# Reading a minibinder interface on DnaJ homolog subfamily C member 17

Target, DnaJ homolog subfamily C member 17 from Neoptera (possibly a single domain of it): MSNINLKDVDLYELLGILSTAATQEVKKAYRKKALSCHPDKNPDNPKAAELFHQLSKALEILTDESARAAYDRVLNAKKAAKLRHRELDSKRRKLKEELEAREQQAEKFAKQYHGYISKTDEQKLQVTDKFSPAPAS

Starting binder, 84 residues: MLTREEARREIERFRRELRRRLERAAGKEERDEAVEAFGRFVEWILEQALEFPPEEFEEIDEMLDRLLELAIRLEDRAAREARQ

The site is mostly helical, running along the target from about E60 to R92, with a contribution from the N-terminal loop. It offers a hydrophobic patch around Y71, V74, A77 and A81, bordered by charged residues. The binder meets it with helices 2 and 3 and the loop between them.

All structures and outcomes here are computed, with each effect inferred by comparing predicted interfaces, and nothing is measured. Each round makes one edit to the parent sequence, meaning the best design so far.

## The turn into helix 3

Round 1 is F57->I. The binder's F57, early in helix 3, rests against the target's A81, K82 and H85. The edit comes out far behind in the prediction and is dropped. I57 has no lasting contact with the target, and the binder docks differently. Isoleucine is hydrophobic too, but it is shorter and branches near the backbone, so it probably cannot cover the surface that the flat ring does.

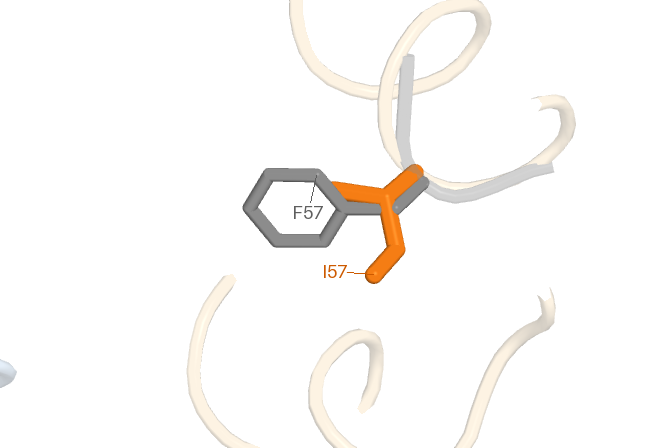
F57->I with the old binder laid onto the new pose; old side chains are gray, new ones orange and target residues blue, though none of the last is near enough to draw here. These views use one predicted model apiece and draw its polar contacts as dashes; some don't hold up in repeat predictions, and the text doesn't count them.

Round 2, F52->Y, adds a hydroxyl to a binder loop residue that makes a backbone hydrogen bond with the target's H85. The modelled interface deteriorates, and F52 stays. Y52 keeps the hydrogen bond, but the binder's nearby L50 loses touch with the target's L88. The hydroxyl may nudge the loop enough to loosen that neighbouring contact.

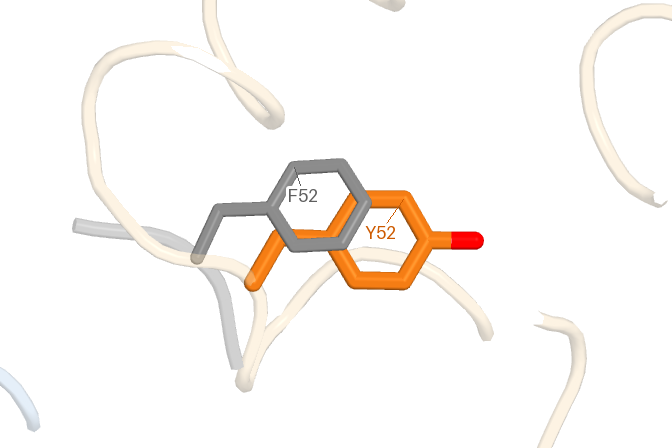
F52->Y, with no target residue close enough to be shown.

## Along helix 3

In round 3, R73->E reverses a charge on the binder where the arginine sits near another positive side chain, the target's K57. This variant comes out ahead in the prediction and becomes the parent sequence. E73 forms a salt bridge with K57, so the likely reason is that repulsion has been exchanged for attraction.

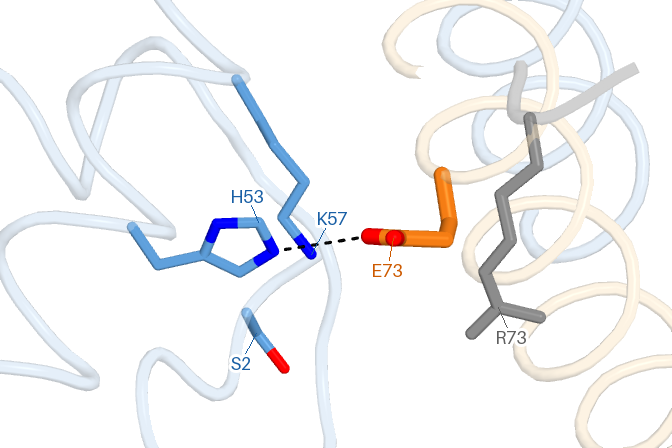
R73->E with the target's S2, H53 and K57.

Round 4 tests F57->V, again replacing the ring that lies against the target's A81, K82 and H85. The modelled interface deteriorates sharply, so the parent sequence stands. Valine holds no consistent contact, and the binder takes another pose. As with isoleucine, a short, branched side chain seems unable to reach the target helix.

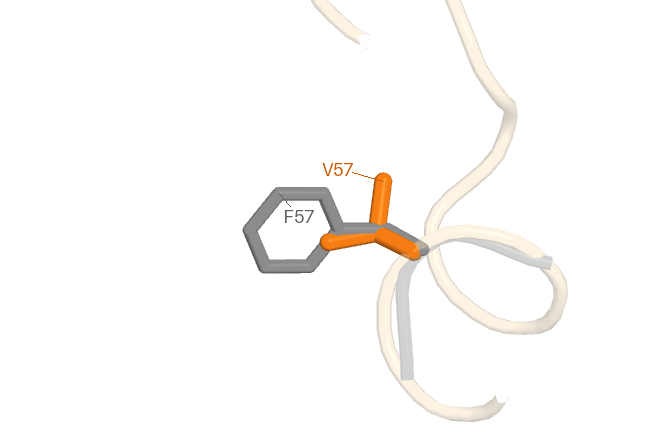
F57->V, with the old binder superposed on the new pose and no target residue in drawing range.

Round 5 makes L68->M in the middle of helix 3, where the binder's leucine touches the target's Y71 and V74. The prediction comes out about level, and leucine is retained. M68 contacts the target's V74, L75 and K78 in a changed pose. A flexible hydrophobic side chain can apparently find comparable packing on this patch, without a net gain.

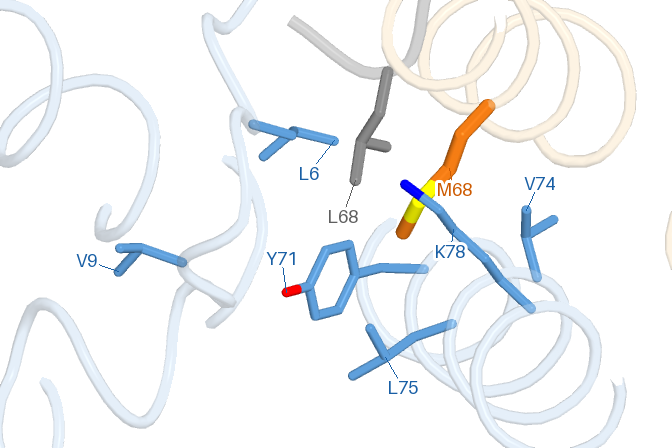
L68->M among the target's L6, V9, Y71, V74, L75 and K78.

Round 6, L64->A, trims a binder residue one turn earlier that has no regular partner on the target. The modelled interface is essentially unchanged, and the edit is not carried forward. Alanine makes no persistent contact either, which suggests that the leucine's bulk contributes little to the interface.

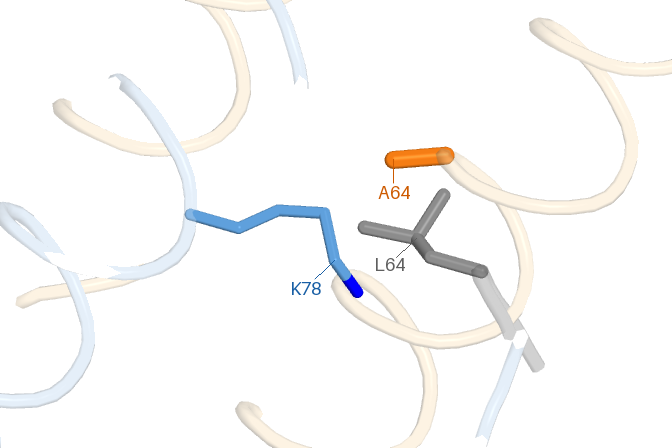
L64->A beside the target's K78.

## Charged contacts around the rim

Round 7 is K28->D. Near the start of helix 2, the binder's lysine forms a salt bridge with the target's D64. The variant falls far behind in the prediction and is set aside. D28 finds no stable partner, and two distant backbone hydrogen bonds disappear, between binder L50 and target R92 and between binder D61 and target K78. Placing an acid near D64 plausibly turns attraction into repulsion and unsettles the wider fit.

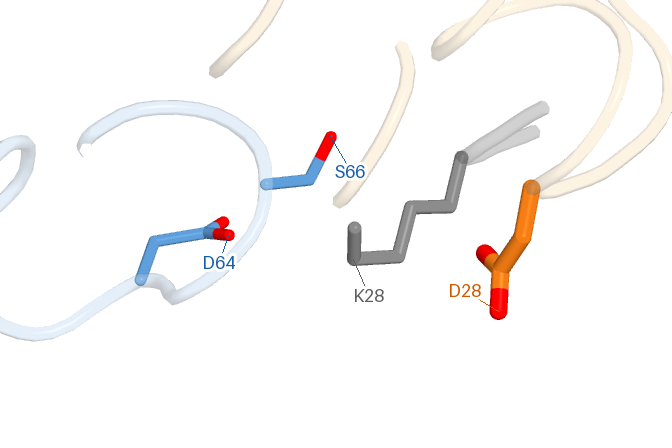
K28->D with the target's D64 and S66.

With E43->M, round 8 replaces a helix 2 glutamate that both leans on the target's R73 and forms a salt bridge with it. The modelled interface deteriorates greatly, and E43 remains. The variant cannot be placed on the target with confidence, so there are no new contacts to interpret. Methionine could lie along an arginine but cannot pair with its charge, which points to the salt bridge as the important feature.

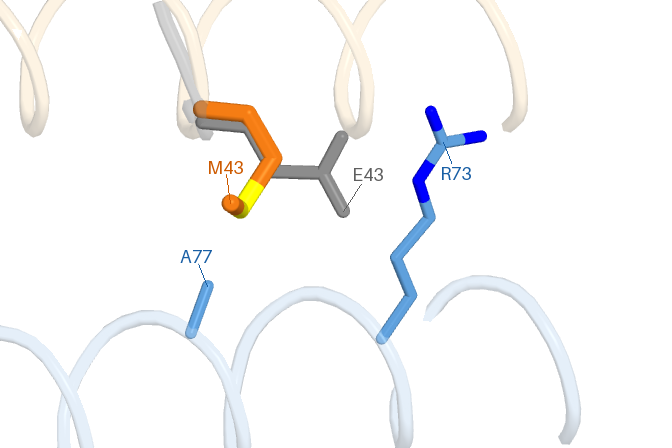
E43->M laid onto the earlier design's pose, with the target's R73 and A77.

Round 9 makes R83->I at the end of helix 3, where the binder's arginine pairs with the target's E60. In the prediction it comes out a long way behind, and it is discarded. No reliable docking emerges. Loss of the salt bridge may contribute, although one contact so near the chain's end does not readily explain an effect this large.

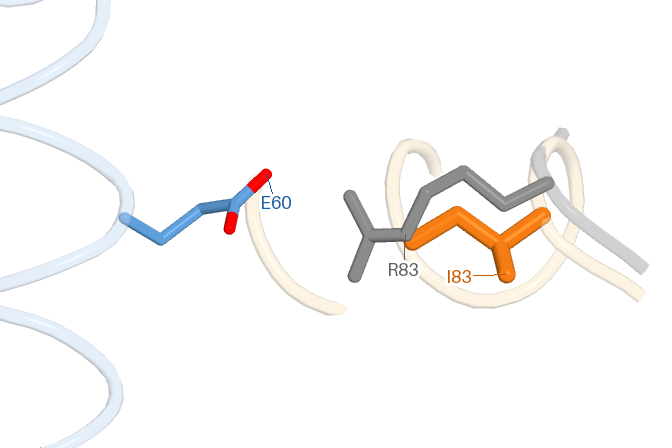
R83->I superposed on the earlier design's pose, near the target's E60.

Round 10, K28->E, puts a longer acid in place of the binder lysine that pairs with the target's D64. Here the modelled interface deteriorates severely, and K28 is kept. The binder's placement becomes uncertain. Since both acids fare badly despite their different lengths, charge is the likelier cause, though no neutral residue separates losing the lysine from adding an acid.

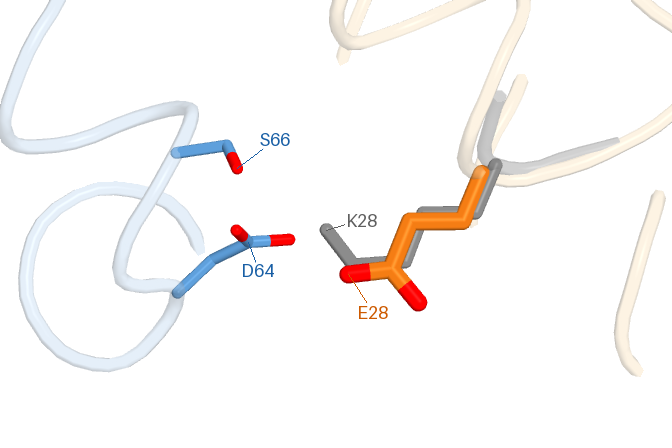
K28->E placed on the earlier design's pose, with the target's D64 and S66.

## The face toward the target's K78 to H85

In round 11, L64->H puts a polar ring at a binder position whose leucine makes no sustained target contact. It comes out far behind in the prediction, leaving the parent sequence as it is. There is no trustworthy pose, and no lost contact of the leucine accounts for that. Given that alanine is tolerated, the trouble probably lies in what histidine adds: a rigid, polar group that may fit poorly within the binder or beside the target helix.

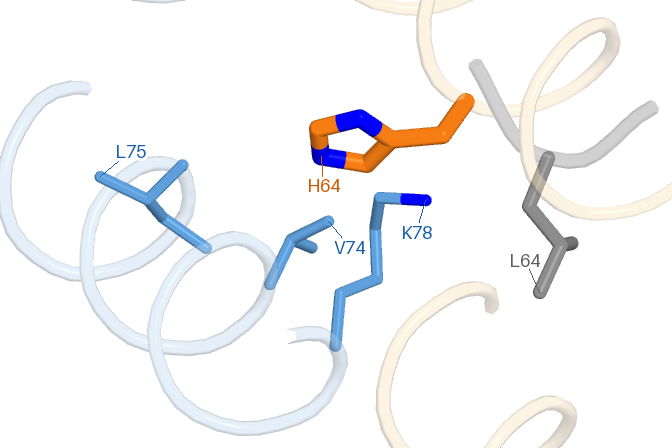
L64->H laid onto the earlier design's pose, with the target's V74, L75 and K78.

Round 12, F57->H, offers a smaller, more polar ring in place of the phenylalanine that touches the target's A81, K82 and H85. The modelled interface deteriorates markedly, and the edit is rejected. H57 keeps none of those contacts, and the binder sits differently. Taken with isoleucine and valine, this suggests that neither hydrophobicity nor a ring is enough alone, and that phenylalanine suits the spot by combining both with sufficient size.

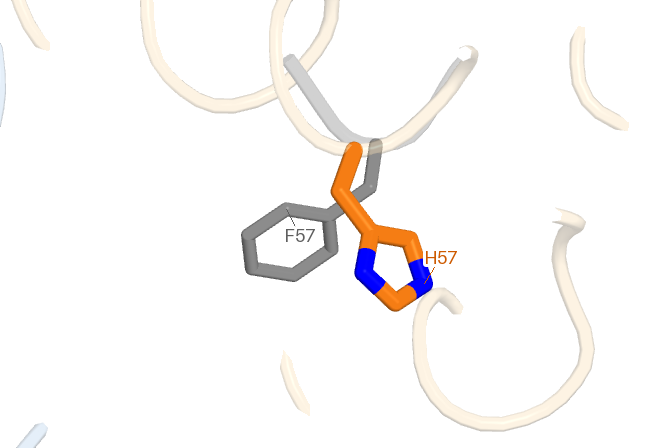
F57->H, with the old binder laid onto the new pose and no target residue near enough to appear.

## The two ends of the interface

Round 13 lengthens an acid on helix 2 with D32->E. The binder's aspartate makes a hydrogen bond to the target's S66. The two designs finish roughly even in the prediction, so D32 stays. E32 has no dependable target contact. Elsewhere, binder L68 gains a contact with target A70, while the backbone hydrogen bond between binder D61 and target K78 is lost. The bond to S66 seems dispensable, or else its loss is offset.

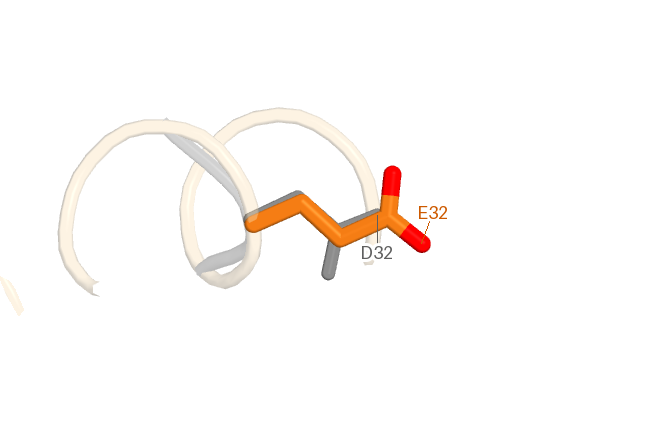
D32->E, with the old binder superposed on the new pose and no target residue close enough to draw.

Round 14 is P54->K, at the start of helix 3, where the binder's proline sits against the target's H85 and D89. The variant lands far behind in the prediction and is not kept. K54 only grazes H85 and forms no salt bridge with D89. The pose shifts, breaking the salt bridge from binder E43 to target R73 and the backbone hydrogen bond between binder D61 and target K78. Proline probably provides both a compact contact and a rigid start to the helix, which a flexible lysine cannot reproduce.

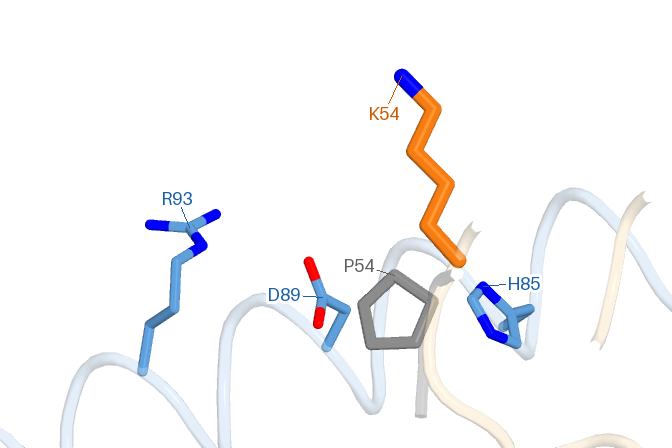
P54->K with the target's H85, D89 and R93.

Round 15, D76->L, changes a binder aspartate late in helix 3 that lies close to the like-charged E60 of the target. The modelled interface improves, and this variant becomes the parent sequence. L76 nestles against the target's E60, D64 and A67. The binder's E75 now touches target S66 and A67 and no longer has its unfavorable approach to D64, while binder L68 gains target A70. Leucine likely helps both by removing repulsion and by covering nonpolar surface, including the carbon portions of the acidic side chains.

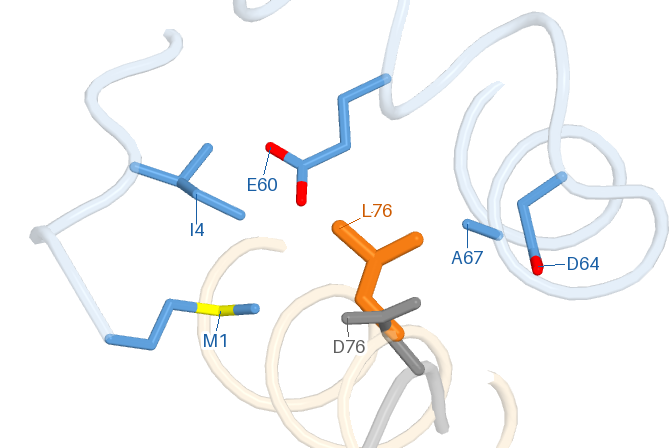
D76->L with the target's M1, I4, E60, D64 and A67.

Round 16 makes A37->W on helix 2, where the binder's alanine has no consistent contact with the target. The prediction shows no appreciable change, and alanine is retained. Tryptophan does not engage the target either, presumably because this position points away from the site.

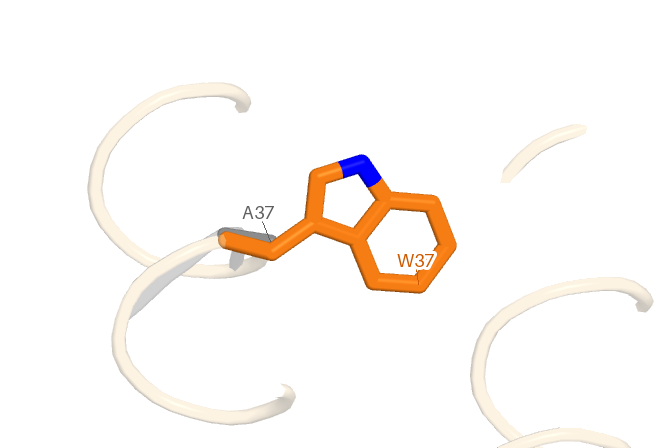
A37->W, with no target residue within drawing distance.

## What the target wants from a binder

The best design carries R73->E and D76->L. It comes out far ahead of the start in the prediction, and its interface is modelled with confidence.

Final sequence: MLTREEARREIERFRRELRRRLERAAGKEERDEAVEAFGRFVEWILEQALEFPPEEFEEIDEMLDRLLELAIELELRAAREARQ

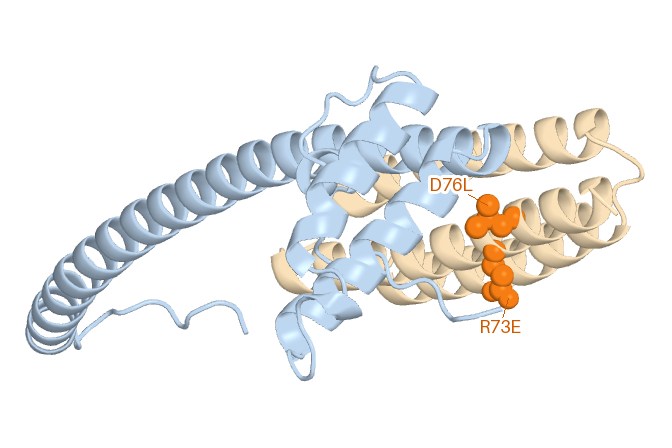
The final complex, with the target pale blue, the binder pale orange and the side chains that differ from the start as orange spheres.

The predictions favor a hydrophobic stripe along the target helix. Binder V35, F38, V42, L46 and L50 cover the target from A70 to L88, while L68 and I72 meet Y71 and the N-terminal loop. Most of these are untested by edits, though methionine serves about as well as leucine at 68. Near the target's H85, the preferences are narrow: phenylalanine at binder position 57, proline over lysine at 54, and phenylalanine over tyrosine at 52.

Around that stripe, the predictions favor complementary charge. Binder E36 and E43 pair with target R73, and binder D61 and D65 with target K78, with D61 also reaching K82. Glutamate is preferred to arginine at binder position 73, although its bridge to K57 is not among the final model's contacts. The target's acidic E60 and D64 are best met with leucine at 76 and basic residues nearby. In the final model binder R80 pairs with E60, and the earlier rounds argue for keeping K28 and R83.

The changes to avoid, by these predictions, are acids facing E60 or D64, hydrophobic replacements for the charged residues at binder positions 43 and 83, smaller side chains at 57, and histidine at 64. Adding bulk where it cannot reach the target, as at 37, brings no predicted benefit.